The target is ubiquitin conjugating enzyme E2 A.

Target sequence: YYRPLLIGEKRKRGTFKLTIEFTEEYPNKPPTVRFVSKMFHPNVYADGSICLDILQNRWSPTYDVSSILTSIQSLLDEPNPNSPANSQAAQLYQENKREYEKRVSAIVEQSWRDC

Starting nanobody, numbered sequentially along the chain: QVQLQESGGGLVQAGGSLRLSCAASGSTYGIINYGWYRQAPGKEREFVAGIGLLGDTYYADSVKGRFTISRDNAKNTVYLQMNSLKPEDTAVYYCAVTSIIIIGPGPLGEEDMDYWGQGTQVTVSS

Backbone model:
């Protein structure tokens, strides 16, 4: 998947860049987190924004950047079918896992060139 | 705005060890990644090691197995433990930080770094 940690194989992991913007309302409201790297994922919009509950209605002022990163990493590996942001990716994930994985592998390869 | 101060450089014999430190001060809540870079005389600055907020590390091939990067988030400090030093490791070492989030292995580009330290000299004699 997007961040497979294969034992002994560092060369197969993708490298993805995100930006984080804090407002004056942080930590009472979540920061804005967006992928800059090209993505193909059910819960990531075309503009790089992320459909993730802790960045929206389940935000807590006690969360920090580490909590956000951990949740994003989990989301990349385990898409949420209830929050589709990319309909094509969501459809492939549910109906054609082999093609989904092929598209994701191409994105992982592209991530190395974008670095 | 962030200020970075490196320390721990010096003169050491080949095979020896040094530990570099870089203390960050100022608006440190936005520091996501630390990186160490080095520049030898007459050469371009090169990536040495990096560490993310969650502790993931990555190294240039030339230092793998000899150097270890670590961070102490409570002290806003990053460290570079340098073992089995070679004359080729002679350089000015710089720490740098960025707020860009990196998920995955790989070096940060110099152009992605927001703040840089002033550098500390490491000299490895034969």
């Amino acid at each position: 998947y997007y961040r497979p940690l294969l034992i002994g194989e560092k060369r197969k992991r993708g490298t993805f860049k995100l930006t984080i913007e804090f407002t004056e309302e942080y930590p009472n409201k979540p920061p804005t987190v967006r992928f800059v790297s090209k993505m193909f994922h059910p819960n990531v919009y075309a503009d790089g924004s992320i459909c993730l509950d802790i960045l929206q209605n389940r935000w807590s002022p006690t969360y920090d950047v580490s909590s956000i990163l951990t949740s994003i990493q989990s989301l990349l590996d385990e898409p949420n079918p209830n929050s589709p942001a990319n309909s094509q990716a969501a459809q492939l994930y549910q109906e054609n896992k082999r093609e989904y994985e092929k598209r994701v592998s191409a994105i992982v390869e592209q991530s190395w060139r974008d670095c | 705005q962030v200020q970075l101060q490196e320390s721990g450089g010096g003169l050491v014999q080949a095979g020896g060890s040094l530990r570099l430190s870089c203390a960050a001060s100022g608006s440190t809540y936005g520091i996501i990644n630390y990186g160490w870079y080095r520049q030898a005389p007459g050469k371009e600055r090169e990536f040495v090691a990096g560490i993310g907020l969650l502790g993931d590390t990555y190294y240039a091939d030339s230092v793998k197995g000899r150097f270890t990067i670590s961070r102490d988030n409570a002290k806003n400090t990053v460290y570079l433990q340098m073992n089995s030093l070679k004359p080729e490791d002679t350089a000015v070492y710089y720490c740098a930080v960025t707020s860009i989030i990196i998920i995955g292995p790989g070096p940060l580009g110099e152009e992605d770094m927001d703040y840089w330290g002033q550098g500390t000299q490491v000299t490895v004699s034969s």

Every structure and every effect on binding described here is a computational prediction, not a measurement.

## I101S and P105W

What happens when the nanobody's CDR3 takes the substitutions I101S and P105W? The candidate scores below the starting design, which stays in place. I101 had formed a backbone hydrogen bond with target L18 and nestled against L18, I20 and L69, while P105 met target R13 and T15. Serine probably covers that hydrophobic patch poorly, but the new complex is too uncertain to show which change matters.

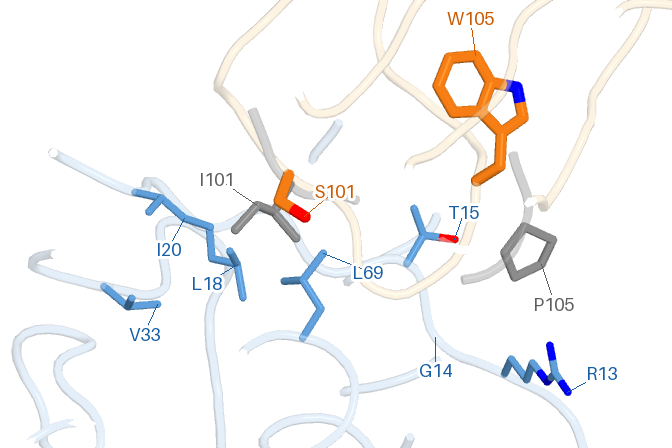
I101S and P105W near target R13, T15, L18, I20 and L69, with old side chains gray, new ones orange and target residues blue. In every panel, a dashed line is a polar contact in that particular model; a bond that most other predictions lack is treated as absent in the text.

## G104L and G106Y

Can two CDR3 glycines take larger side chains, as G104L and G106Y? The pair is predicted to be severely damaging. Both glycines had only grazed the target's loop around T15, and the candidate has no reliable placement. Added bulk may crowd that loop, or CDR3 may need the backbone freedom of glycine.

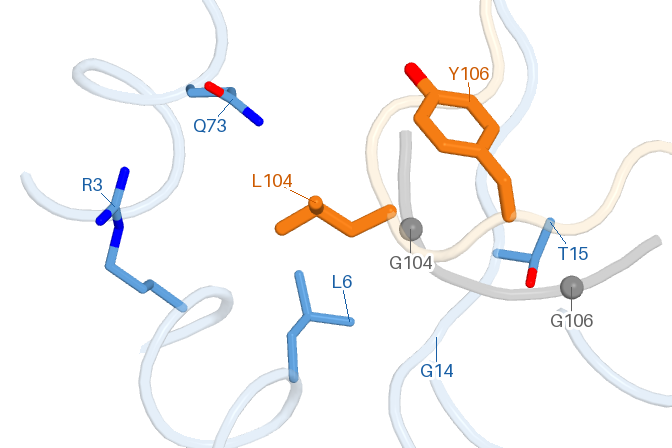
G104L and G106Y beside target G14 and T15.

## S99R and G104N

How does CDR3 fare with S99R and G104N? This candidate comes out ahead in the prediction and becomes the best design so far. R99 only brushes target I20, as serine did. N104, however, rests against target R13 and hydrogen-bonds to the backbone of G14, while its own backbone bonds to T15. Binder P105 gives up its hold on R13 and T15, and binder I103 leaves target Q73.

Asparagine's compact amide suits exposed loop backbone, so it is the likelier contributor, though neither substitution is tested alone.

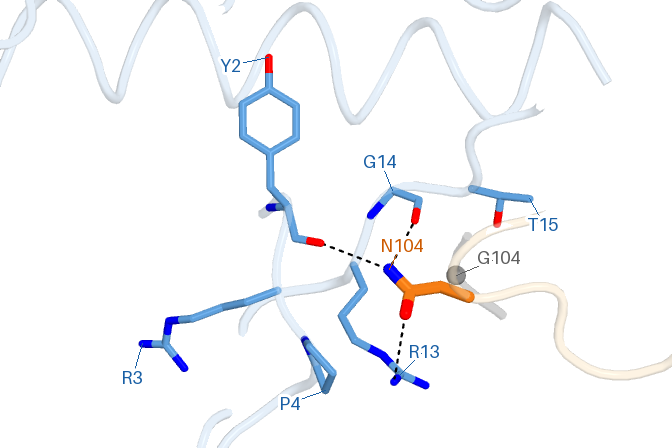
G104N among target R13, G14 and T15.

## P105F and G109P

With R99 and N104 in place, what do P105F and G109P do further along CDR3? They are predicted to be strongly advantageous, and both join the best design so far. The contacts do not explain the gain: F105 skims target T15 as proline did, and position 109 has no lasting contact before or after. Moving a proline within the loop might favor its bound shape.

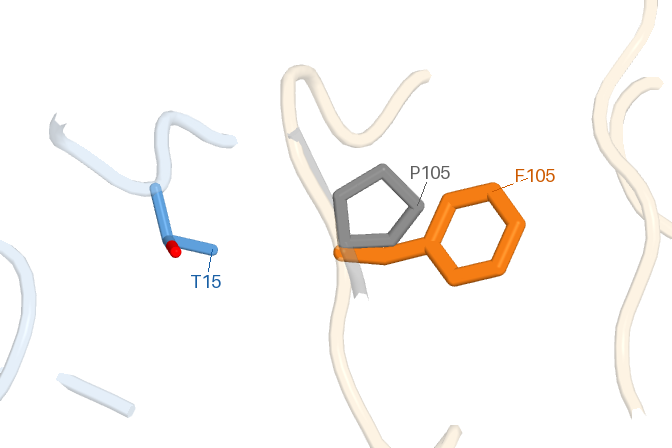
P105F next to target T15.

## L54W and I102V

What comes of enlarging a CDR2 residue with L54W while trimming CDR3 with I102V? The candidate scores far below the best design so far. L54 had lain against the target's helix at S66 and L69, and I102 against target K17. No dependable pose emerges to separate the effects, but tryptophan may be too bulky there, and valine may reach K17 less well.

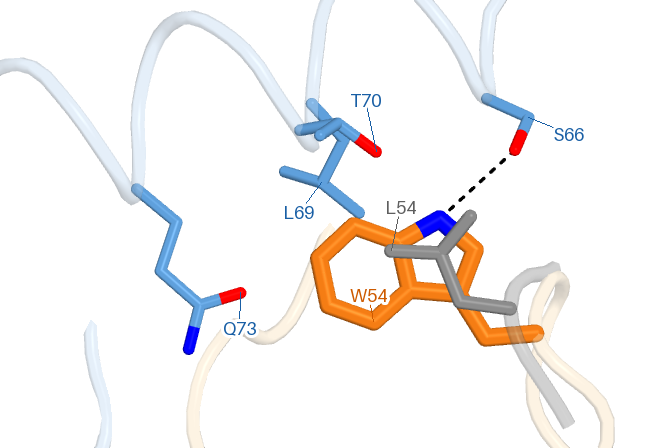
L54W by target S66, L69, T70 and Q73.

## Y29E and D112N

Suppose CDR1 gains a negative charge through Y29E and CDR3 loses one through D112N: what follows? The candidate falls well behind in the prediction. Y29 had leaned on the target's aromatic F22 and Y26, contacts that glutamate does not keep. The salt bridge from D112 to target K17 becomes a hydrogen bond.

The nanobody also shifts, with its I32 leaving target V65 and its I102 leaving K17. New contacts, including binder T57 with target R13, apparently do not compensate.

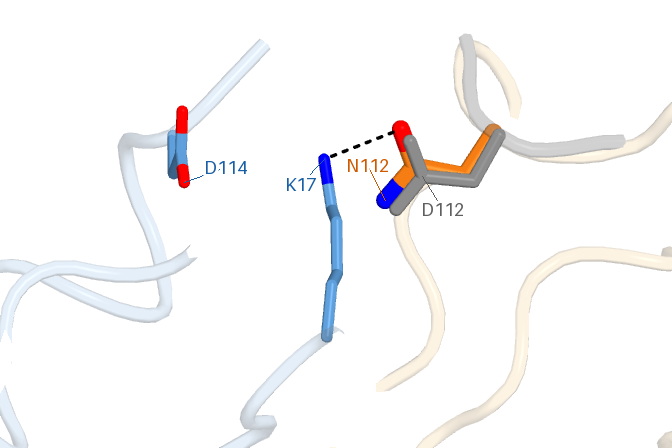
D112N near target K17 and D114, with the old binder laid onto the new pose.

## G52L and N104G

What if G52L adds a side chain in CDR2 while N104G restores the original glycine in CDR3? The prediction puts this candidate far behind. Position 52 makes no consistent target contact with either residue. G104 merely grazes target G14, losing asparagine's hydrogen bonds to R13, G14 and T15, and binder I102 comes away from target K17.

Binder L53 and I101 pick up contact with target L69, and I103 with Q73. The result suggests the loop bonds matter more, although L52 could carry its own cost.

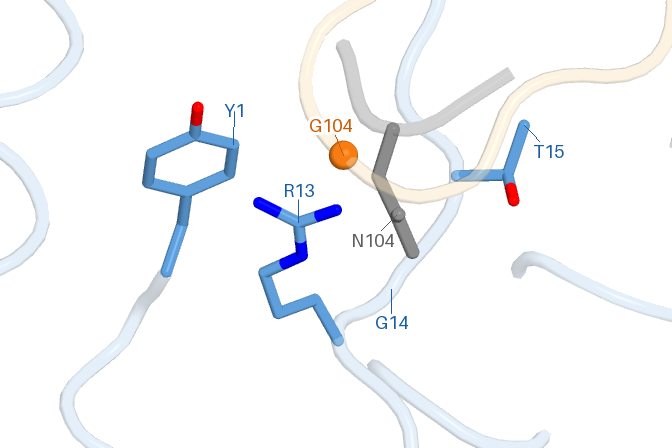
N104G beside target R13, G14 and T15.

## N104H and F105T

How do the polar replacements N104H and F105T serve in CDR3? Together they are predicted to be very damaging. Histidine touches target R13 and G14 and hydrogen-bonds to R13, but the bonds to G14 and T15 disappear. T105 loses phenylalanine's light touch on T15, and binder I102 again leaves target K17. Hydrogen-bonding ability alone may not suffice at 104, since a ring presents its polar atoms differently from an amide.

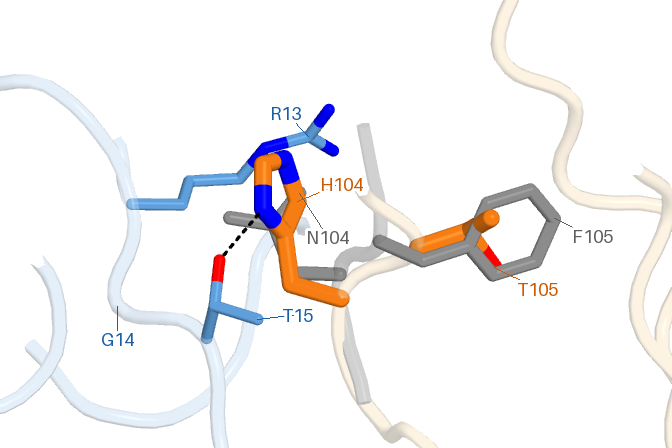
N104H and F105T by target R13, G14 and T15.

## N104M and D112Y

What is the effect of N104M and D112Y, both in CDR3? The candidate scores well below the best design so far. Methionine has no amide and retains only a faint contact with target G14. Y112 lies against target T15 and K17 and bonds to the backbone of target S111, but it cannot form a salt bridge.

The pose moves, and binder D56 pairs with target R3 while binder I103 leaves target L69. These new interactions seem a poor exchange for the old ones.

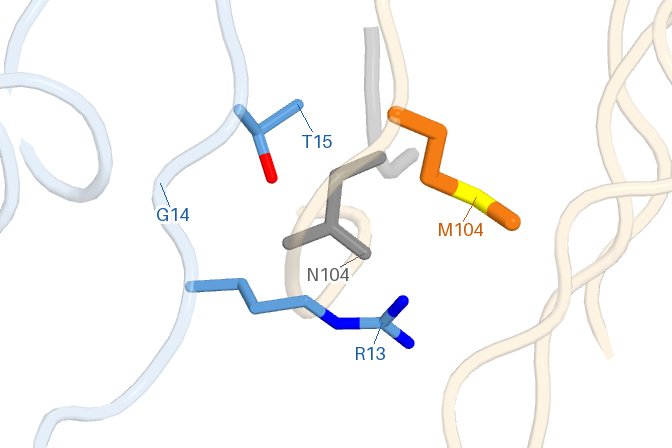
N104M near target R13, G14 and T15.

## R99L and D112N

What happens if R99L and D112N remove two opposite charges from CDR3? A large setback is predicted, with no trustworthy arrangement of the complex. R99 had scarcely met target I20, whereas D112 formed the salt bridge with target K17. Losing that bridge is the more obvious explanation, though arginine could also help shape the loop.

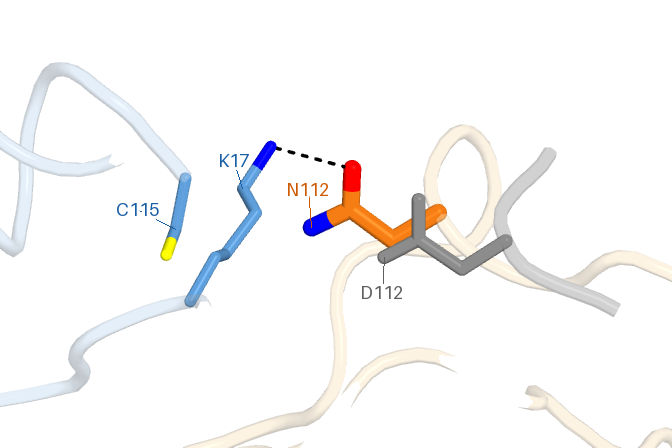
D112N with target K17 and C115.

## Y29M and I103S

How does the design respond to Y29M in CDR1 and I103S in CDR3? It comes out far behind in the prediction, and its position on the target is unresolved. Y29 had contacted target F22 and Y26. I103 had made a backbone hydrogen bond with target F16 while its side chain covered L18 and L69. Serine could keep such a bond but offers little hydrophobic surface, and methionine lacks tyrosine's flat ring, so either loss could contribute.

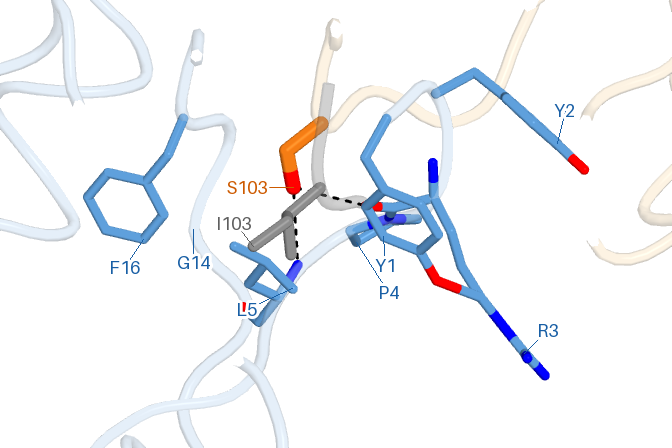
I103S near target P4, L5, G14 and F16.

## I102V and D112N

Are two conservative CDR3 substitutions, I102V and D112N, tolerated together? They are predicted to be highly damaging. Both original residues had engaged target K17. Now V102 sits against target T15, and N112 just reaches target C115. As the nanobody shifts, its CDR1 loses target F22, Y26 and V65. The grip on K17 may therefore help position the whole binder.

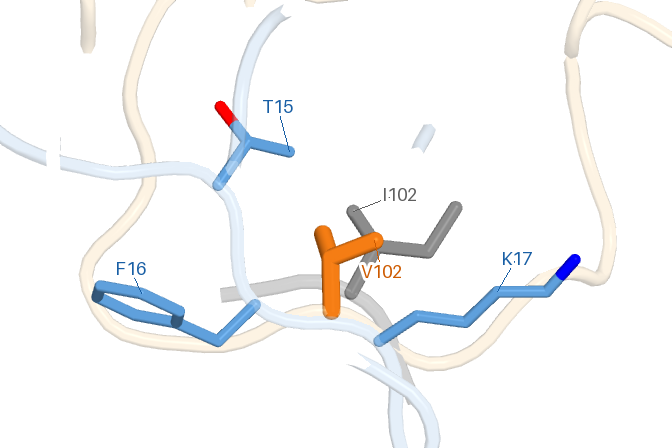
I102V beside target T15, F16 and K17.

## L54N and F105Y

What does added polarity bring, through L54N in CDR2 and F105Y in CDR3? The candidate scores far below the best design so far and yields no convincing pose. Asparagine is close to leucine in size but is a poorer partner for target L69, which L54 had touched along with S66. Tyrosine only adds a hydroxyl to a ring that skimmed target T15, making L54N the likelier, though unproven, cause.

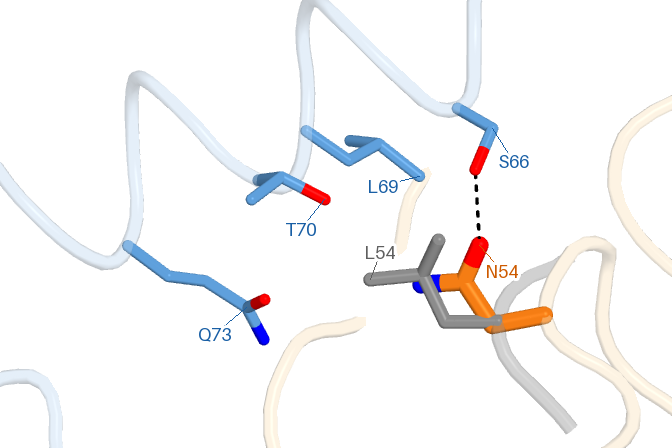
L54N by target S66, L69, T70 and Q73.

## I102P and I103E

Can neighboring CDR3 isoleucines give way to I102P and I103E? Heavy damage is predicted, and the binder cannot be placed with any certainty. I102 had rested against target K17, between binder residues whose backbones bond to target L18 and F16. Proline could distort this strand-like pairing, while glutamate would bring a charge to where I103 met target L18 and L69.

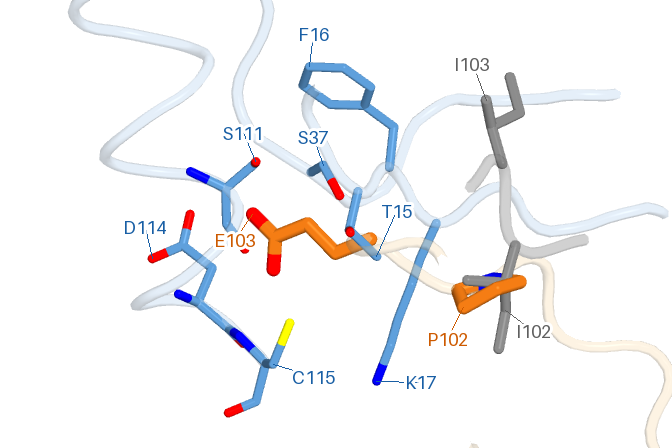
I102P and I103E near target T15, F16 and K17, with the variant laid onto the earlier design's pose.

## L54S and I101Y

What results from shrinking a CDR2 residue with L54S and enlarging a CDR3 residue with I101Y? This candidate lands far behind in the prediction, without a well-defined complex. Serine probably cannot cover target L69 as L54 did, and tyrosine may be too large for the place I101 occupied against target L18 and I20. Their separate effects remain unknown.

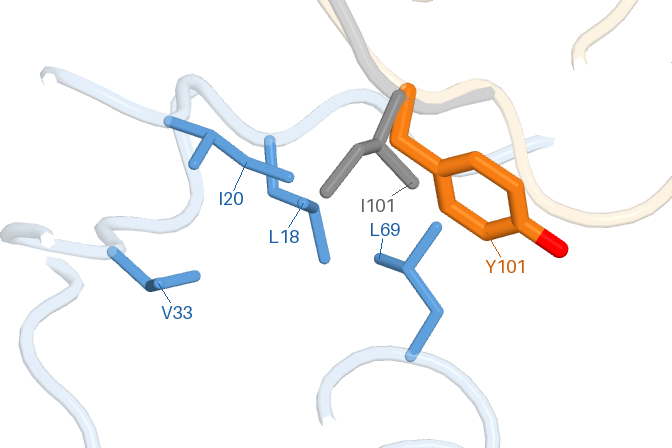
I101Y among target L18, I20, V33 and L69.

## What the predictions favor

The best design overall carries S99R, G104N, P105F and G109P. It scores far above the start, and its interface is predicted with confidence.

Final sequence: QVQLQESGGGLVQAGGSLRLSCAASGSTYGIINYGWYRQAPGKEREFVAGIGLLGDTYYADSVKGRFTISRDNAKNTVYLQMNSLKPEDTAVYYCAVTRIIIINFGPLPEEDMDYWGQGTQVTVSS

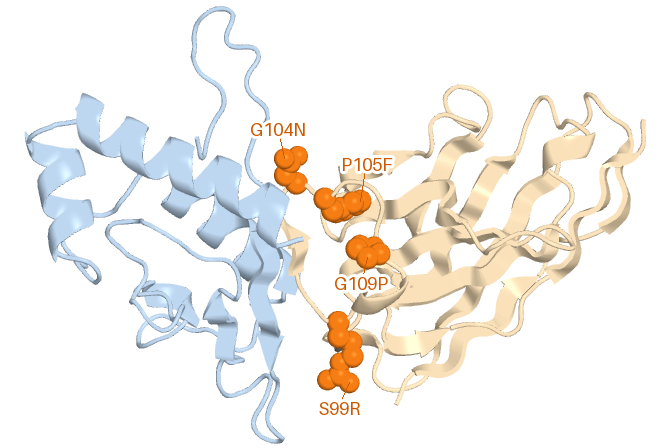
The whole final complex, with the target pale blue, the binder pale orange and side chains that differ from the start as orange spheres.

The predictions favor a CDR3 that pairs its backbone with target F16 and L18, with isoleucines at binder positions 101 and 103 covering target L18, I20 and L69. Target K17 is best met by binder I100 and I102 plus the negative charge of D112. At binder position 104, the preferred residue is asparagine, whose hydrogen bonds engage the target's R13 to T15 loop.

Beyond CDR3, the modelled interface uses an aromatic Y29 against target F22 and Y26, and aliphatic I32, L53 and L54 along the target's helix at V65, S66 and L69. Binder R99, F105 and P109 are worth keeping, although contacts do not explain their value.

Because substitutions come in pairs, the cautions for single positions are inferences. The predictions argue against polar or much larger residues at binder positions 54 and 101, a polar or charged residue at 103, shortening I102 or making it proline, and giving up the ring at 29, the amide at 104 or the charge at 112.